The target was an intracellular proteinase inhibitor BsuPI domain-containing protein from Tumebacillus, possibly a single domain of it. Its binding site comprised a short strand and nearby loops, and the binder was a 66-residue miniprotein.

Target sequence: MLIVRTDKPVYHRDEIVRIQLSWTNDSEVPQEVTFASAQRFDVAVERVGQVVWQWSAGKFFAQVLSTLVIQPGDSRVFKVEWDQRGFDHQLVPLGSYAIRAWIKGTSDRGGTKIELL

Starting binder: DKIIRALLSVLPQLYASGNPRYIKAGDEVYKKIIEGINEGDSEKLYEEVKQILESYGAEIYYDPNQ

The predicted pose of the binder on its target:
Amino acid sequence: MLIVRTDKPVYHRDEIVRIQLSWTNDSEVPQEVTFASAQRFDVAVERVGQVVWQWSAGKFFAQVLSTLVIQPGDSRVFKVEWDQRGFDHQLVPLGSYAIRAWIKGTSDRGGTKIELL
Amino acid sequence: DKIIRALLSVLPQLYASGNPRYIKAGDEVYKKIIEGINEGDSEKLYEEVKQILESYGAEIYYDPNQ
């Protein structure tokens, strides 16, 4: 189960949006995941159904296999910051944004919404 | 050498990006690897490549303790 949270639901321009991903094994057995590269997760920010920023953009991941094991009830936490700038490095328009996240190589997805005022 | 393999695994990704900036970064990274591969300090080479990538607005992700 993947839960996405932000430090605030509403931000003024130029504030840092702090995003936390909590990946929990909510089953009764150990969960073992093998990743195809050094990338564990990704995060996309969307406005009106269009991706305006993605965490992995400009990031290059070594192609080495890696494995995580999460025991029942345990979590892995990932922290991401977004400066309200899109792919062109310009501040995005004010308004409502969806934040979506996923664990690479799994069906685990999460999301939340924020407002930029 | 695990570090060298990791560095070489990033080159195709830079060239496949379709972004002229990252393609140029790939050329510099390749030259740095060729210049440094025989100097016997792959950790120094990794830091030099990382700095090149950062100057182009890119980041490399690798965990040598994996």

All structures and binding outcomes here were computed, not measured.

In the starting model, binder Glu59 and Tyr61 lay in a strand that formed backbone hydrogen bonds with target Gly58, Phe60 and Ala62. Binder Val10, Gln13, Leu14, Tyr22 and Ala58 gathered around target Phe60. Each variant was made from the baseline, the best design up to that point, and compared with it.

## Variant 1: Y61M

Binder Tyr61 rested against target Trp55, Lys59 and Phe61. With Y61M, the predicted interaction was reinforced, and the variant became the baseline. Methionine kept those contacts and the backbone hydrogen bonds while also reaching target Phe60, perhaps because a flexible nonpolar chain fitted better than a rigid ring.

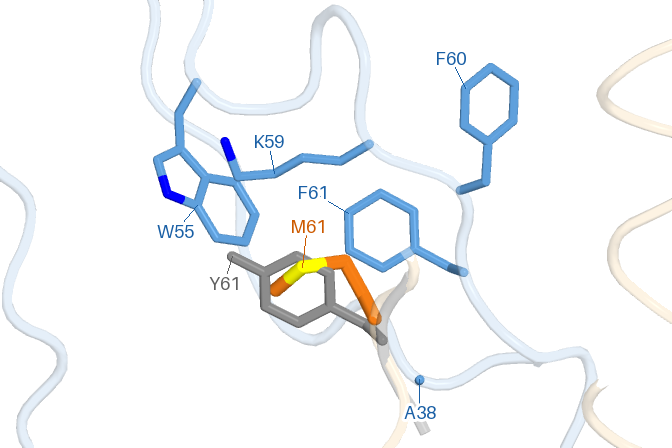
Y61M, with the old side chain in gray, the new in orange, and target Ala38, Trp55, Lys59, Phe60 and Phe61 in blue. Here and below, any dashes link polar atoms that lie close in one sampled model; the description keeps to bonds found in a majority of the models.

## Variant 2: A6I, A58L and E59L

Binder Ala6 grazed target Ala62, loop residue Ala58 touched target Phe60, and Glu59 formed a salt bridge with target Lys59. Together the substitutions greatly weakened predicted affinity and were discarded. No reliable placement of the binder emerged, so contacts could not apportion the blame.

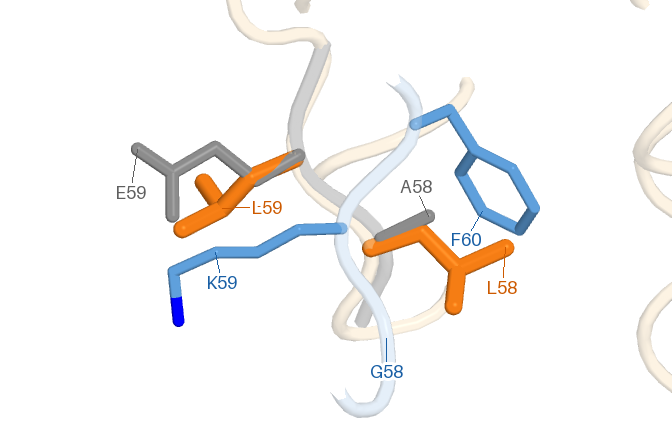
E59L and A58L, with target Gly58, Lys59 and Phe60.

## Variant 3: E59L

E59L alone replaced the binder's acidic partner for target Lys59. It seemed to hurt modelled binding severely and was dropped. Leucine retained the backbone hydrogen bonds and still lay against the lysine, but the salt bridge vanished and the binder shifted, suggesting that the charge pair helped position the strand.

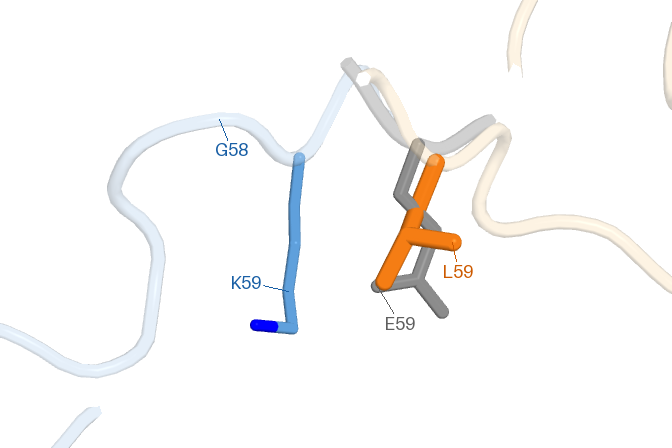
E59L beside target Gly58 and Lys59.

## Variant 4: Q66W

The binder's terminal Gln66 formed a hydrogen bond with target Arg40. Due to Q66W, the predicted interaction was undermined, and the baseline stood. Tryptophan lay against the arginine without that bond, and binder Met61 lost contact with target Phe60. Either loss could have contributed.

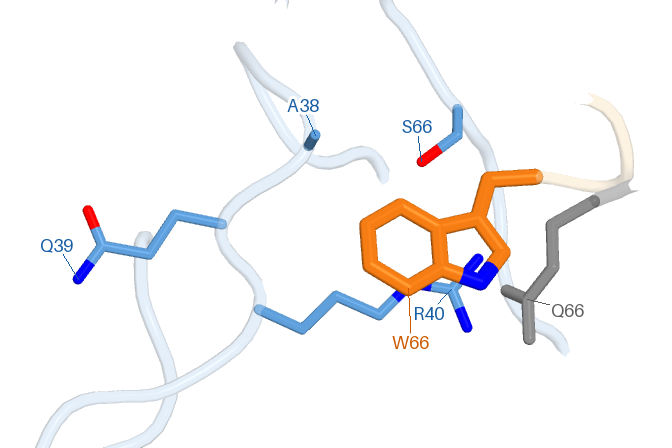
Q66W with target Ala38, Gln39, Arg40 and Ser66.

## Variant 5: E47L, Y56H and A58G

Binder Glu47 and Tyr56, in the third helix, had no stable target contacts, whereas Ala58 touched target Phe60. The combination improved predicted affinity and was carried forward. The new glycine only brushed target Gly58 and Phe60, the helix positions stayed uninvolved, and binder Tyr62 lost a contact with target Val64. These contacts did not explain the gain, and no single substitution could be credited.

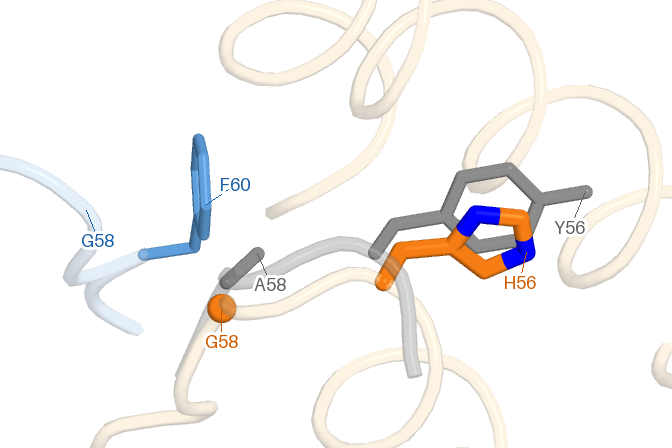
A58G and Y56H, with target Gly58 and Phe60.

## Variant 6: Q13R, L14V and E59V

Binder Gln13 and Leu14 touched target Phe60, with Gln13 also bonding to the backbone of target Phe61, while Glu59 supplied the salt bridge. The substitutions appeared to harm modelled binding greatly and were rejected. Arg13 bonded to target Gln63 instead, Val14 still touched Phe60, and Val59 kept only its backbone bonds. Binder Val10 also traded target Phe60 for Ala62. The loss of the original polar contacts probably contributed.

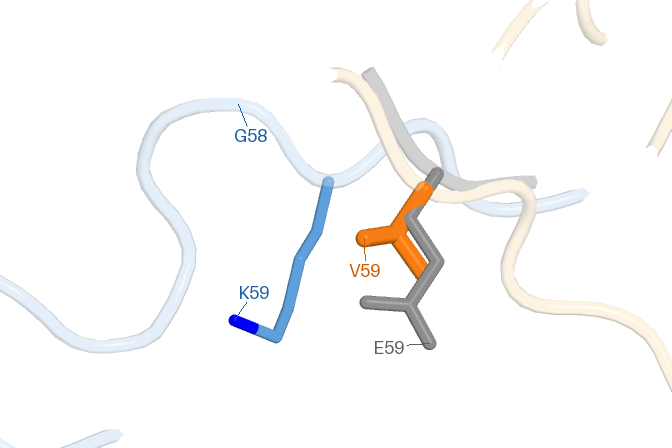
E59V beside target Gly58 and Lys59.

## Variant 7: Y62F

Y62F removed the hydroxyl from binder Tyr62, a loop residue resting on target Ala62. The computed interaction was undermined, so tyrosine stayed. Phenylalanine touched the same alanine, leaving the hydroxyl's apparent value unexplained.

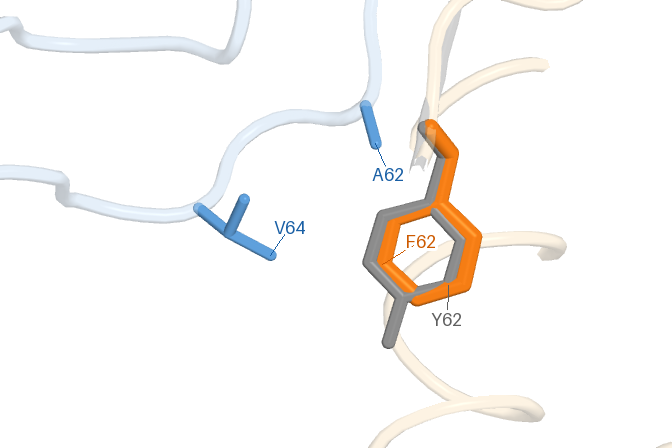
Y62F near target Ala62 and Val64.

## Variant 8: E59L

E59L again removed the charge facing target Lys59, now in the updated baseline. It weakened predicted affinity and was not kept. As before, backbone bonding and contact with the lysine survived, pointing to the missing salt bridge as the likely cause.

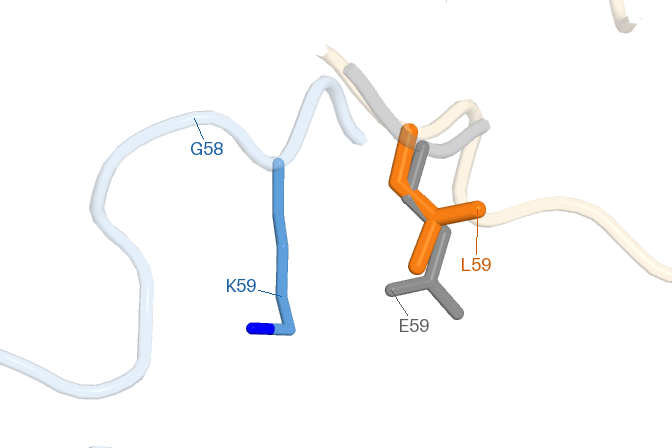
E59L with target Gly58 and Lys59.

## Variant 9: V29A, L53I and I60L

Binder Val29, in the second helix, had no lasting target contact, while Leu53 in the third helix and Ile60 in the strand grazed target Phe60. The set seemed to help modelled binding and became the baseline. Contacts at all three positions were unchanged, but binder Val10 now reached target Ala62. Subtle repacking within the binder was a possible cause, though no substitution was tested alone.

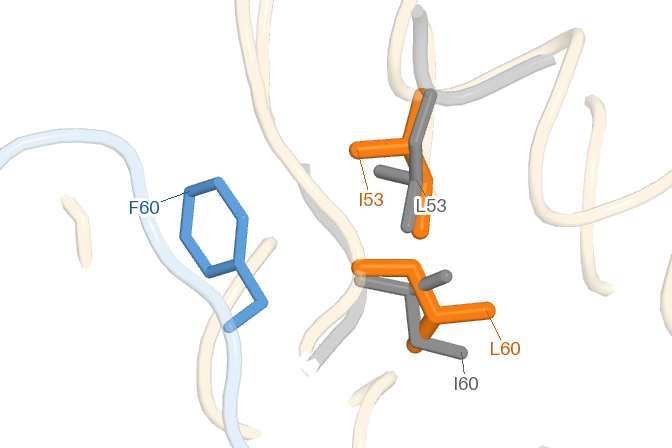
L53I and I60L near target Phe60.

## Variant 10: Y62V

Y62V replaced the binder ring lying on target Ala62 with a small branched side chain. The predicted interaction was badly undermined, and the variant was set aside. Valine still touched Ala62, and binder Pro64 gained contacts with target Ala38 and Arg40. However, binder Val10 and Met61 lost target Ala62 and Phe60, respectively, suggesting that tyrosine supported the surrounding arrangement.

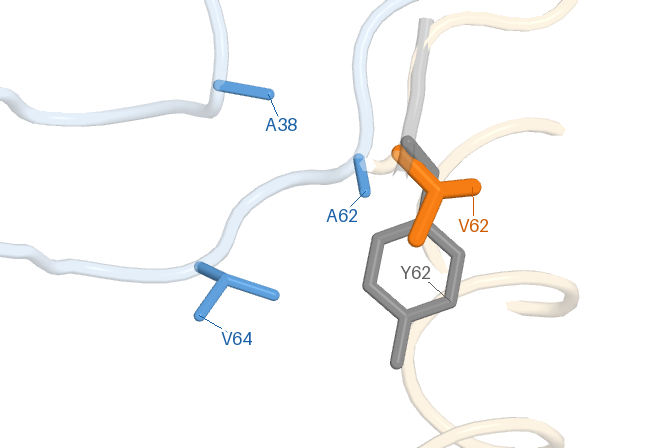
Y62V with target Ala38, Ala62 and Val64.

## Variant 11: R5A

Binder Arg5, in the first helix, made no persistent target contact. R5A left predicted affinity about as it was and was not adopted. Alanine made none either, consistent with a position outside the interface.

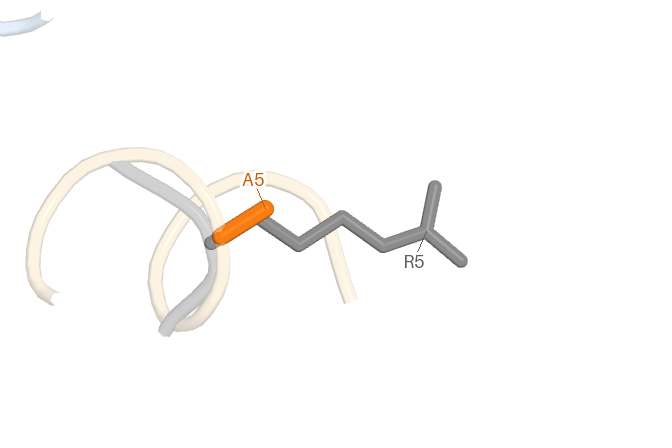
R5A, with no target residue close enough to draw.

## Variant 12: L60Y

Binder Leu60 only skimmed target Phe60. L60Y seemed to hurt modelled binding, so leucine remained. Tyrosine reached target Ala62 while binder Val10 lost it, suggesting that the larger ring disturbed the neighbouring packing.

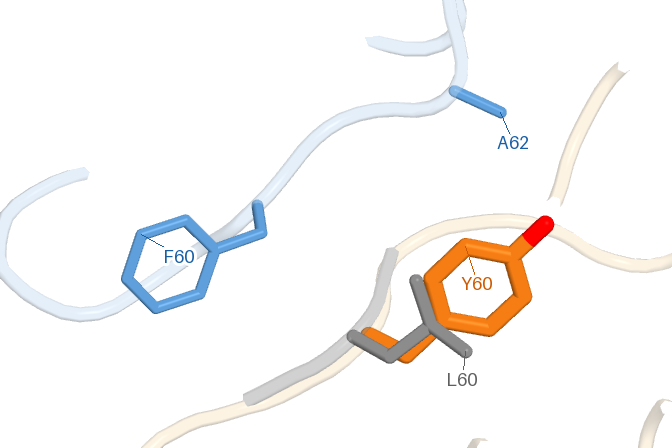
L60Y near target Phe60 and Ala62.

## Variant 13: A6G, L14R and E59K

Binder Ala6 brushed target Ala62 and Val64, Leu14 met target Phe60, and Glu59 paired with target Lys59. Owing to these substitutions, the predicted interaction was severely undermined, and none was retained. Gly6 had no stable contact, Arg14 still touched Phe60, and the new lysine kept only backbone bonds. Contacts along the first helix rearranged, with Gln13 losing its bond to target Phe61. Repulsion between the two lysines was one plausible contributor.

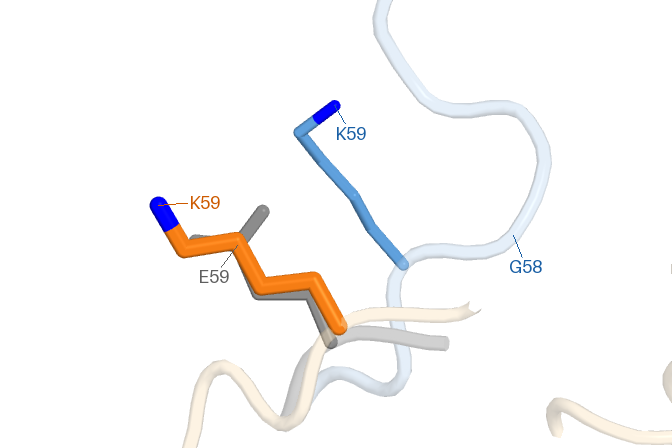
E59K beside target Gly58 and Lys59.

## Variant 14: L14Y, E59Y and M61Q

Binder Leu14 touched target Phe60, Glu59 held the salt bridge, and Met61 lay among the target's aromatic rings. Replacing all three sharply weakened predicted affinity, and the baseline was kept. The model gave no dependable binding geometry, so the cost of losing both a charge pair and a nonpolar side chain could only be surmised.

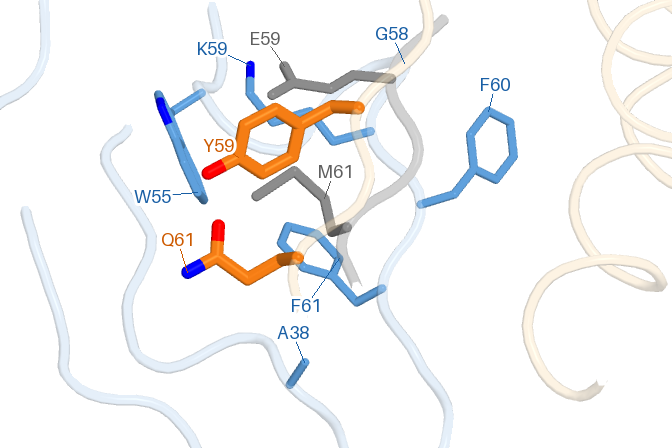
M61Q and E59Y, with target Ala38, Trp55 and Gly58 through Phe61.

## Variant 15: Q51E

Binder Gln51 sat in the third helix without a regular target partner. Q51E seemed not to matter for modelled binding and was left out. Glutamate also found no partner, presumably lying too far away for its charge to count.

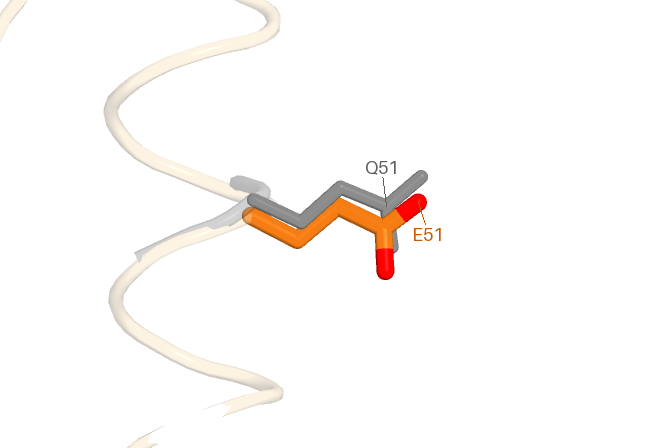
Q51E, with no target residue within drawing range.

## Variant 16: K32E

K32E reversed the charge of binder Lys32, a second-helix residue lacking stable target contacts. The predicted interaction was essentially undisturbed, and the baseline did not change. Glutamate likewise stayed clear of the target, which probably explained the tolerance.

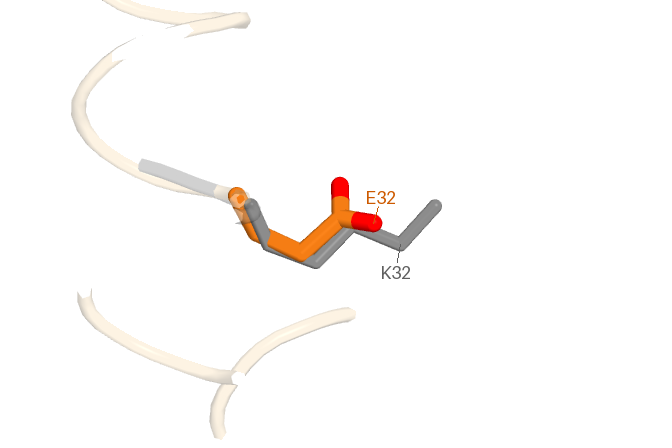
K32E, with no target residue near enough to show.

## Variant 17: V10I, L14F and Y62W

These substitutions enlarged binder Val10, Leu14 and Tyr62, which between them covered target Phe60 and Ala62. They greatly weakened predicted affinity and were discarded. Each new residue kept its predecessor's partners, and binder Leu60 settled against target Phe60, but Met61 lost its backbone bond to target Ala62. The combined bulk may have pried that end of the strand away.

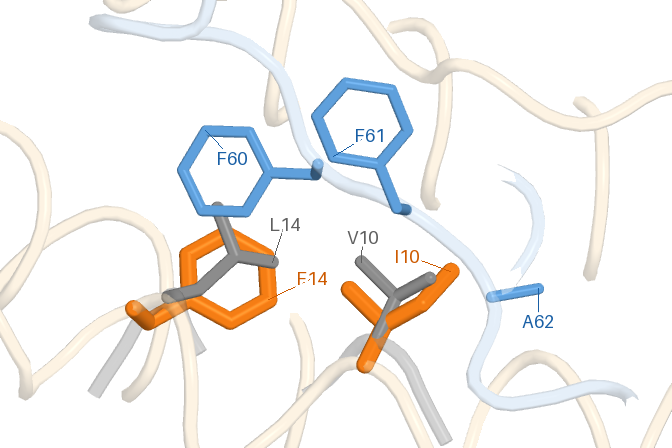
V10I and L14F, with target Phe60, Phe61 and Ala62.

## The resulting design

Variant 9 was the best overall, carrying V29A, E47L, L53I, Y56H, A58G, I60L and Y61M. It was predicted to bind far better than the starting design, with a confidently modelled interface.

Final binder: DKIIRALLSVLPQLYASGNPRYIKAGDEAYKKIIEGINEGDSEKLYLEVKQIIESHGGELMYDPNQ

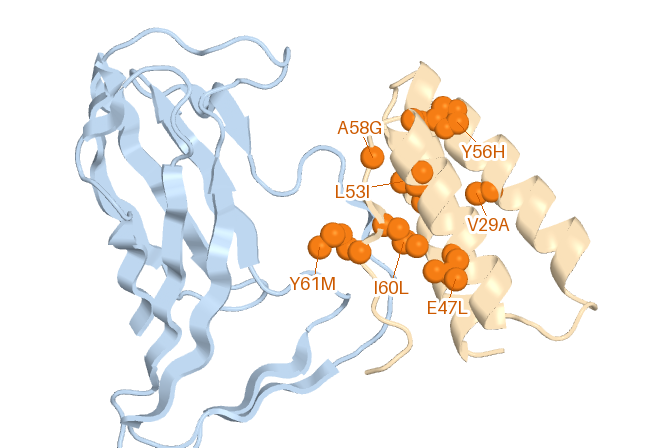
The final complex, with the target in pale blue, the binder in pale orange, and side chains differing from the start as orange spheres.

The predictions favored a binder strand paired with the backbone of target Gly58, Phe60 and Ala62. On the binder, they favored glutamate at 59 to meet target Lys59, flexible nonpolar methionine at 61 against target Trp55, Phe60 and Phe61, and tyrosine at 62 over phenylalanine or valine. Binder Val10, Leu14 and Tyr22 gave target Phe60 a hydrophobic surround, while polar Ser9 and Gln13 bonded to the backbone of target Gln63 and Phe61, respectively.

The predictions disfavored removing the acid at binder position 59, placing tyrosine at 60 or tryptophan at 66, and enlarging 10, 14 and 62 together. They were largely indifferent to the charge changes tried away from the interface, at binder positions 5, 32 and 51.